The target is an acylphosphatase from Alphaproteobacteria, a member of a family of small enzymes that hydrolyse acyl phosphates; the sequence here may be one domain of a longer protein.

Target sequence: MTHTLHLVIHGRVQGVGYRAWCADEAVSRGLSGFVRNRREGTVEAVISGPSEAVAAMLEACRSGPAHAHVERIEEALAEAPPAGTGFRVAATV

The site is built from several parts of the target. A glycine-rich loop (Gln14, Gly15, Val16, Gly17) leads into a helix carrying Tyr18, Arg19, Ala20, Trp21 and Asp24. Around them lie Asn37 and Val89 on strands, and Arg39, Pro65, Ala66, His67, Ala90, Ala91 and Thr92 in loops. The surface is therefore mixed: small and greasy patches, a positive charge at Arg19, a negative one at Asp24, and a histidine at the edge.

The binder is an 89-residue helical minibinder.

Starting design: MSAVDRAVAAEFEAAGEDADRLAELIRRTLRDLARRAGGDPAARRFYQEVRYEAYHYYYQLVVNRFGSRREYDEFEDELDAELAELERQ

In silico complex, binder last:
């Protein structure tokens, strides 16, 4: 069963390698989607794949890489999976 | 730490507070590590950890010391795209 989540990740999450970490983690779990910085200081991610892998990825996102400090994650079901296959780091918006 | 790893660390320190030189050294280092890692999981993990540390190190210099958030964002955006393209090859 495929789930797609839209995440907005708050905290000390930019300038700590979070996007690169997120992409590496998503790929290792076989997930598709993207991650990007937003100029207001958050990290936005869309993760899509088997529901159990998406849930595990969400839990991993609460920790992130060593220098990250995640304060909260806003999550919502997305109505459509991201276009294409694989997982990418998108440009800052 | 291998002799290559030691030389890489020395090059980062040699850039001092020259942000342009540091950016160039980081790009070269990560490209080389990504190419050398290939499919070897341990080398891949090492490359990933060096990448996270390099981004944090550059952030400390460019954002915290020089106050230039835009330059950091452009650097990481461009380098992430470059490394992703390299990894598809």
């Amino acid at each position: 069963m495929t789930h797609t989540l839209h995440l907005v990740i708050h905290g000390r999450v930019q300038g700590v390698g979070y996007r690169a970490w997120c992409a590496d983690e998503a790929v290792s779990r076989g997930l598709s989607g993207f991650v990007r910085n937003r100029r207001e200081g958050t990290v936005e991610a869309v993760i899509s794949g088997p529901s159990e892998a998406v849930a595990a990825m969400l839990e991993a996102c609460r920790s992130g890489p060593a220098h990250a400090h995640v304060e909260r994650i806003e999550e919502a079901l997305a109505e459509a999976p991201p276009a294409g296959t694989g997982f990418r780091v998108a440009a800052t918006v | 730490m291998s002799a290559v790893d030691r030389a890489v660390a020395a090059e980062f320190e040699a850039a001092g507070e020259d942000a342009d030189r540091l950016a160039e050294l980081i790009r070269r280092t990560l490209r080389d590590l990504a190419r050398r890692a290939g499919g070897d999981p341990a080398a891949r993990r090492f490359y990933q950890e060096v990448r996270y540390e390099a981004y944090h190190y550059y952030y400390q210099l460019v954002v915290n010391r020089f106050g230039s958030r835009r330059e950091y964002d452009e650097f990481e955006d461009e380098l992430d795209a470059e490394l992703a393209e390299l990894e598809r090859q």

In the starting model, binder helices 3 and 4 make the contacts. On helix 3, Gln48, Arg51, Tyr52 and Tyr55 lie along the target's helix, while Glu53, His56 and Tyr59 face His67 and the glycine loop. On helix 4, Arg69 meets Gln14, and Glu76 and Asp77 both pair with Arg19.

Every effect reported here is a score that a structure prediction model gives the interface; the structures are computed too, and nothing has been measured.

The first design is Glu53Gln + Asp77Glu, and it comes out far behind the starting design in the prediction. Glu53 hydrogen-bonds to the target's His67, and Asp77 forms a salt bridge with Arg19. The model does not place the variant reliably, so its new contacts are unknown. Glutamine is about the size of glutamate but uncharged, so lost charge beside His67 may contribute; the longer acid at 77 may matter as well, and the pair cannot be separated. The starting design remains the current lead.

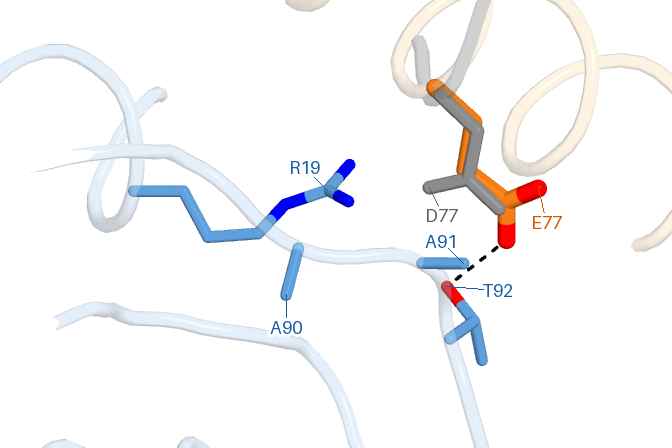
Asp77Glu on binder helix 4, with the old side chain in gray, the new one in orange and the target's Arg19, Ala90, Ala91 and Thr92 in blue. In every panel, a dashed line is a polar contact in that particular model; only those that persist from model to model count as bonds in the text.

Next comes Gln48Met + Tyr52Arg + Asp80Glu, for which predicted binding is weaker. In the lead, Gln48 sits against the target's Asp24, and Asp80 only just reaches Val89. Tyr52 does more, covering Ala20, Trp21 and Pro65 and hydrogen-bonding to Asp24. Arginine has no aromatic ring, which probably costs contact with that greasy patch, though three mutations share the result and the new pose is uncertain. The lead does not change.

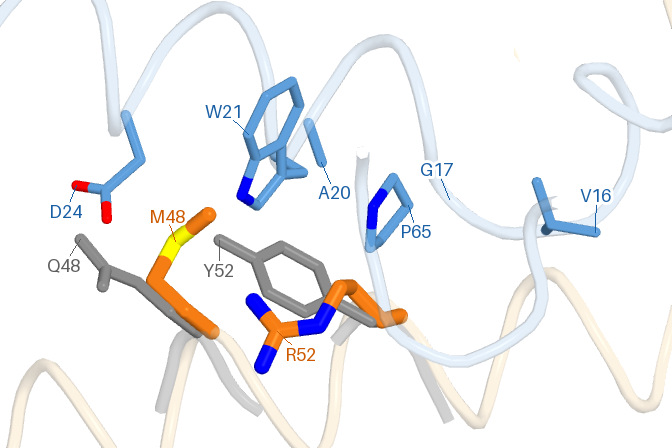
Tyr52Arg and Gln48Met on binder helix 3, near the target's Val16, Gly17, Ala20, Trp21, Asp24 and Pro65.

With His56Tyr + Leu61Phe, the modelled interface improves greatly. His56 starts out hydrogen-bonded to the backbone of the target's Gly15 and resting on His67. Tyr56 gives up that hydrogen bond, keeps His67 and adds contact with Val16. A larger aromatic side chain plausibly suits this edge of the loop better. Residue 61, also on helix 3, has no steady target contact before or after, so any share it has in the gain is unexplained. This design becomes the current lead.

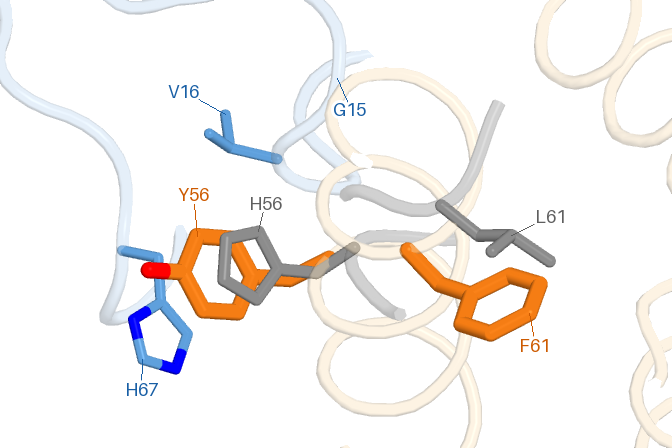
His56Tyr and Leu61Phe on binder helix 3, with the target's Gly15, Val16 and His67.

Asp5Glu + Ala34Leu, on binder helices 1 and 2, comes out ahead of the current lead in the prediction. Neither original residue touches the target steadily. Glu5 now just reaches His67, perhaps because its side chain is longer than aspartate's, while Leu34 still makes no steady contact. So faint a touch hardly accounts for the gain, and the contacts give no fuller answer. Both mutations are carried forward.

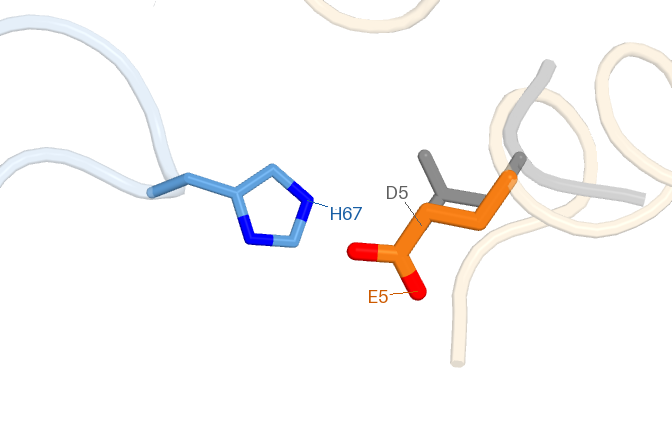
Asp5Glu on binder helix 1, with the target's His67.

The design Arg51Ile + Glu76Asp falls far behind the current lead. Arg51 lies against the target's Ala20 from helix 3; Glu76, on helix 4, both packs on Arg19 and forms a salt bridge with it. Aspartate keeps the negative charge but is shorter, so it may reach Arg19 less well. Isoleucine meanwhile removes a positive charge, and either change could be responsible. With no reliable pose for the variant, the lead stays as it is.

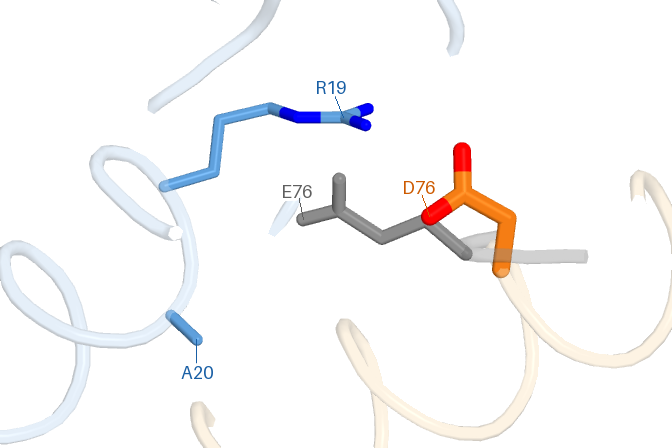
Glu76Asp on binder helix 4, laid onto the earlier design's pose, with the target's Arg19 and Ala20.

For Tyr52Ala + Tyr59Phe + Tyr72Phe, predicted binding is much weaker. Tyr52 covers Ala20, Trp21 and Pro65 and hydrogen-bonds to Asp24, while Tyr59 and Tyr72 both pack on Gly15 of the loop. Alanine removes nearly all of the side chain at 52, a likely source of lost contact. The two phenylalanines keep their rings and lose only hydroxyl groups, but this design cannot show what each contributes. The current lead is kept.

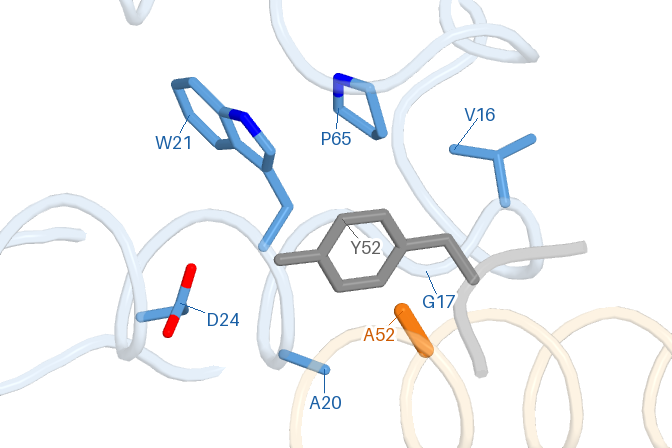
Tyr52Ala on binder helix 3, near the target's Val16, Gly17, Ala20, Trp21, Asp24 and Pro65.

Glu53Ser + Tyr59Leu also comes out far behind in the prediction. Glu53 holds its hydrogen bond to the target's His67, and Tyr59 packs on Gly15. Serine is short and uncharged, and leucine is greasy but not aromatic. Losing the acid beside His67 is a plausible part of the cost, as it was with glutamine, yet the leucine could account for just as much. Neither mutation enters the lead.

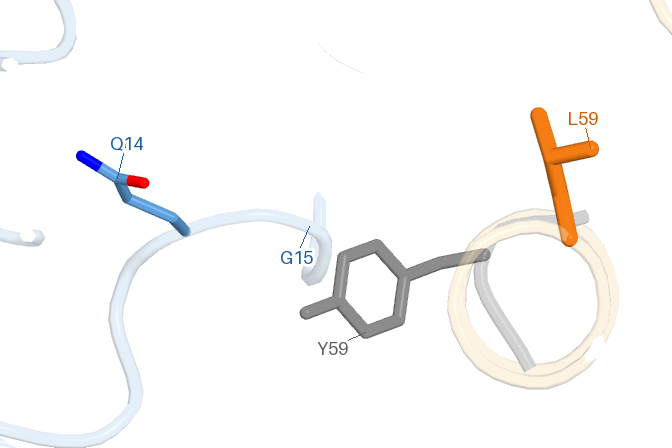
Tyr59Leu on binder helix 3, with the target's Gln14 and Gly15.

In Tyr52Met + Arg69Asn, the modelled interface deteriorates badly. Tyr52 has the same contacts as before, and Arg69, on helix 4, hydrogen-bonds to the target's Gln14 and packs on it. Methionine is greasy and fairly long but has neither ring nor hydroxyl, which suggests that bulk alone does not replace tyrosine. Asparagine is also much shorter than arginine, so the blame may be shared. The lead is unchanged.

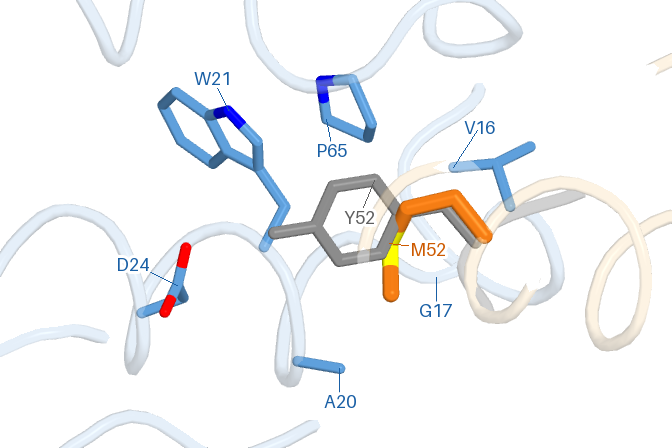
Tyr52Met on binder helix 3, near the target's Val16, Gly17, Ala20, Trp21, Asp24 and Pro65.

Tyr55Asp + Glu76Met lands far behind the current lead. Tyr55 packs on Gly17 and Ala20 of the target, and Glu76 pairs with Arg19. The design swaps an aromatic for an acid on helix 3 and an acid for a greasy side chain on helix 4. Loss of the Glu76 charge facing Arg19 is one possible reason, but the variant's own contacts cannot be read with confidence. The lead keeps Tyr55 and Glu76.

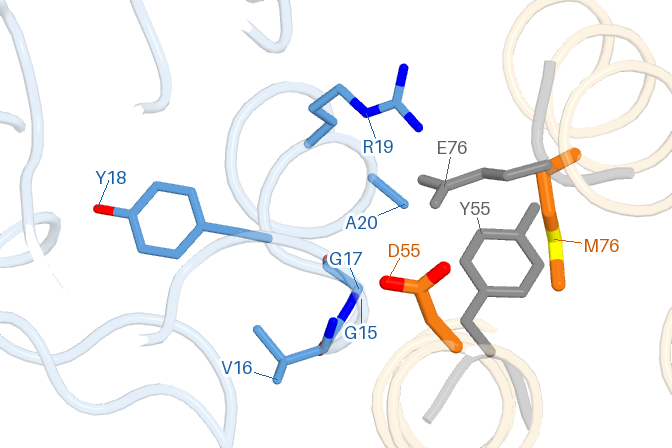
Tyr55Asp and Glu76Met, laid onto the earlier design's pose, with the target's Gly15, Val16, Gly17, Tyr18, Arg19 and Ala20.

The same pair returns with one addition, as Tyr55Asp + Glu76Met + Asp80Ser, and this design comes out ahead of the current lead. Asp55 now forms a salt bridge with Arg19, hydrogen-bonds to the backbone of Gly17 and packs on Gly15 and Gly17. Met76 scarcely meets Arg19. Ser80 packs on Val89, where Asp80 made only slight contact. Since the pair alone does so poorly, Asp80Ser makes the difference in this setting, probably because it takes a charge away from a greasy residue. Elsewhere Glu5 gains contact with His67, Tyr72 gains a hydrogen bond to the backbone of Gly15, and Tyr52 loses Pro65. All three mutations join the lead.

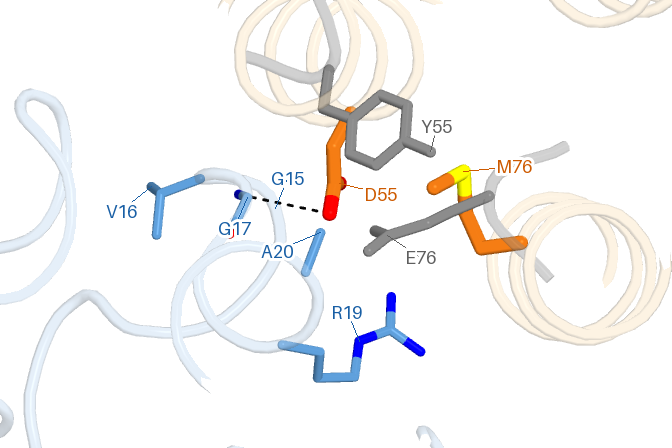
Tyr55Asp and Glu76Met, with the target's Gly15, Val16, Gly17, Arg19 and Ala20.

With Glu53Arg + Tyr56Leu + Tyr72Phe, predicted binding is far weaker. Glu53 hydrogen-bonds to His67, Tyr56 packs on Val16 and His67, and Tyr72 packs on Gly15 while hydrogen-bonding to its backbone and to Arg19. Phenylalanine cannot make the hydrogen bonds of Tyr72's hydroxyl, a likely loss. Arginine also reverses the charge at 53, and leucine removes the ring at 56, so no single mutation can be blamed. The lead stands.

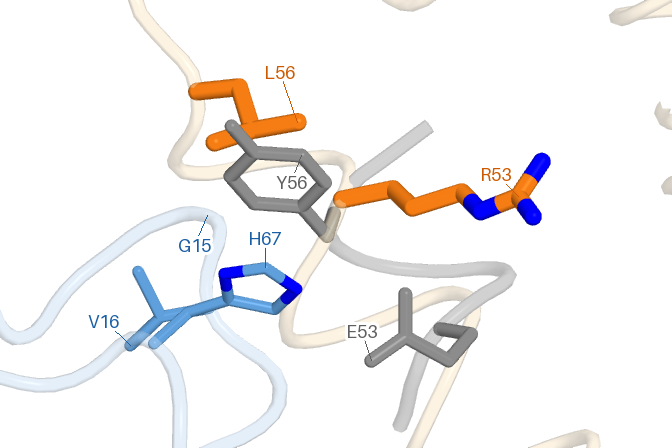
Tyr56Leu and Glu53Arg on binder helix 3, laid onto the earlier design's pose, with the target's Gly15, Val16 and His67.

Arg69Leu + Tyr72Pro + Asp77Leu, all on helix 4, leaves the modelled interface far worse. Arg69 hydrogen-bonds to Gln14, and Tyr72 has the contacts just described. Asp77 forms a salt bridge with Arg19, packs on Ala91 and Thr92, and hydrogen-bonds to the side chain and backbone of Thr92. Proline tends to disrupt helices, so the damage may go beyond the lost side chains. The current lead is retained.

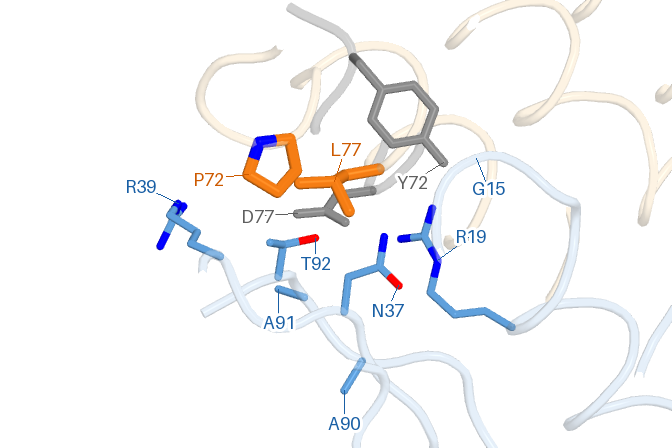
Asp77Leu and Tyr72Pro on binder helix 4, laid onto the earlier design's pose, with the target's Gly15, Arg19, Asn37, Arg39, Ala90, Ala91 and Thr92.

Val50Ala + Val62Met, both on helix 3, comes out ahead in the prediction. Neither position has a steady target contact before or after. Elsewhere, Arg51 gains a salt bridge with the target's Asp24, while Glu5 loses its contacts with His67 and Tyr72 no longer packs on Gly15. These shifts run both ways, and the contacts do not explain the gain. The design becomes the current lead.

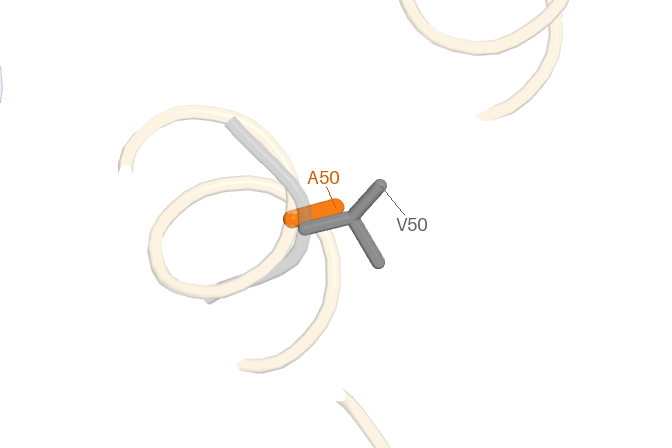
Val50Ala on binder helix 3, where no target residue is close enough to be drawn.

Glu5Ser + Tyr59Phe comes out level with the current lead. Glu5 only grazes Ala66 and His67, and Ser5 has no steady contact. Phe59 packs on Gln14 and Gly15 just as Tyr59 does, so the ring appears to matter more here than the hydroxyl. The model also loses the salt bridge from Arg51 to Asp24 and the packing of Tyr52 on Asp24, with no net change in the prediction. The lead is left as it was.

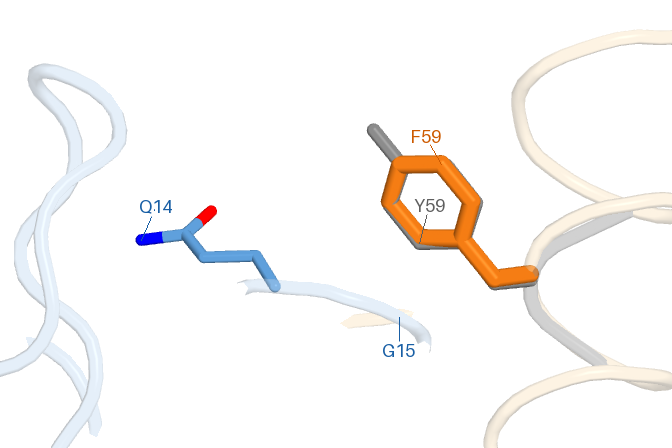
Tyr59Phe on binder helix 3, with the target's Gln14 and Gly15.

Glu11Ile + Leu34Ala + Ala50Pro falls far behind the current lead. None of the three positions, on helices 1, 2 and 3, touches the target steadily, so lost contacts at these residues cannot explain the drop. Proline within helix 3, which carries much of the interface, is a plausible cause, though the other two mutations may add to it. None of them is kept.

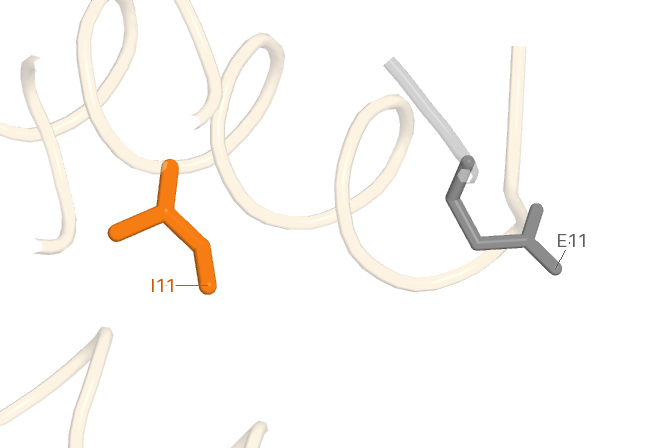
Glu11Ile on binder helix 1, laid onto the earlier design's pose, where no target residue is close enough to be drawn.

In Gln48Arg + Asp55Tyr, predicted binding is much weaker. Gln48 packs on Asp24, and Asp55 holds its salt bridge with Arg19 along with its contacts to Gly15 and Gly17. Tyrosine has no charge to offer Arg19, which probably costs something. The effect of arginine at 48 cannot be separated from it, and the lead does not change.

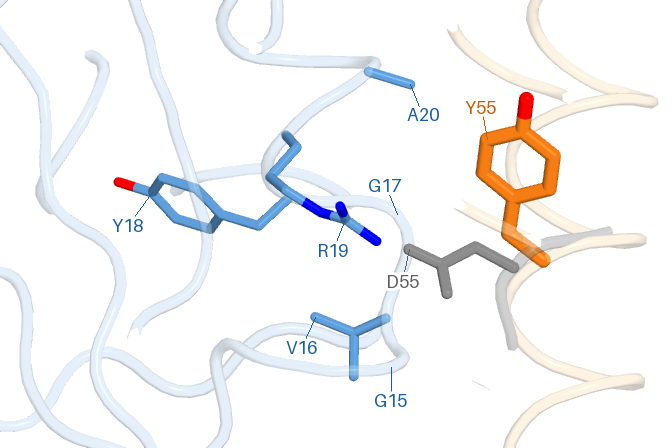
Asp55Tyr on binder helix 3, with the target's Gly15, Val16, Gly17, Tyr18, Arg19 and Ala20.

The best design overall is therefore the one completed by Val50Ala + Val62Met, which comes out far ahead of the starting design in the prediction. It also carries Asp5Glu, Ala34Leu, Tyr55Asp, His56Tyr, Leu61Phe, Glu76Met and Asp80Ser.

Final design: MSAVERAVAAEFEAAGEDADRLAELIRRTLRDLLRRAGGDPAARRFYQEARYEADYYYYQFMVNRFGSRREYDEFMDELSAELAELERQ

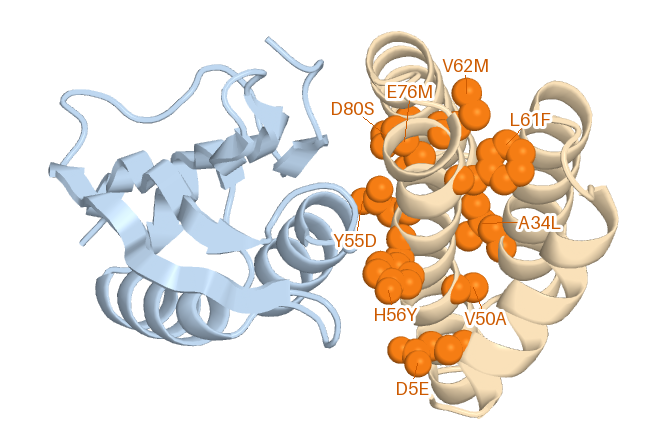
The whole final complex, with the target in pale blue, the binder in pale orange and the side chains that differ from the start as orange spheres.

What this target wants, as far as the predictions show, is a helix 3 that combines aromatic and charged side chains, backed by a polar helix 4. Position 52 favors tyrosine over Ala20, Trp21 and Asp24; arginine, alanine and methionine all appear in weaker designs, though always with other mutations. Position 56 favors a tyrosine against Val16 and His67, and position 59 an aromatic ring against Gln14 and Gly15, where phenylalanine seems to serve as well as tyrosine.

Arg19 calls for acids. Asp77 is the steadiest partner, and neither glutamate nor leucine appears there in a successful design. Asp55 is favored once Ser80 is present, and Met76 is then tolerated. Glu53 suits His67 better than glutamine, serine or arginine seem to, and Arg51 can pair with Asp24. Arg69 and Tyr72 supply polar contacts to Gln14, Gly15 and Arg19. Near Val89, a small uncharged residue such as Ser80 is preferred to an acid.

The predictions advise against removing the ring at 52, changing the acids at 53 and 77, or putting proline in the contact helices. Most of these warnings come from combined mutations, so they are leanings rather than rules. Positions away from the target, such as 34, 50, 61 and 62, can accompany gains too, for reasons the contacts do not reveal.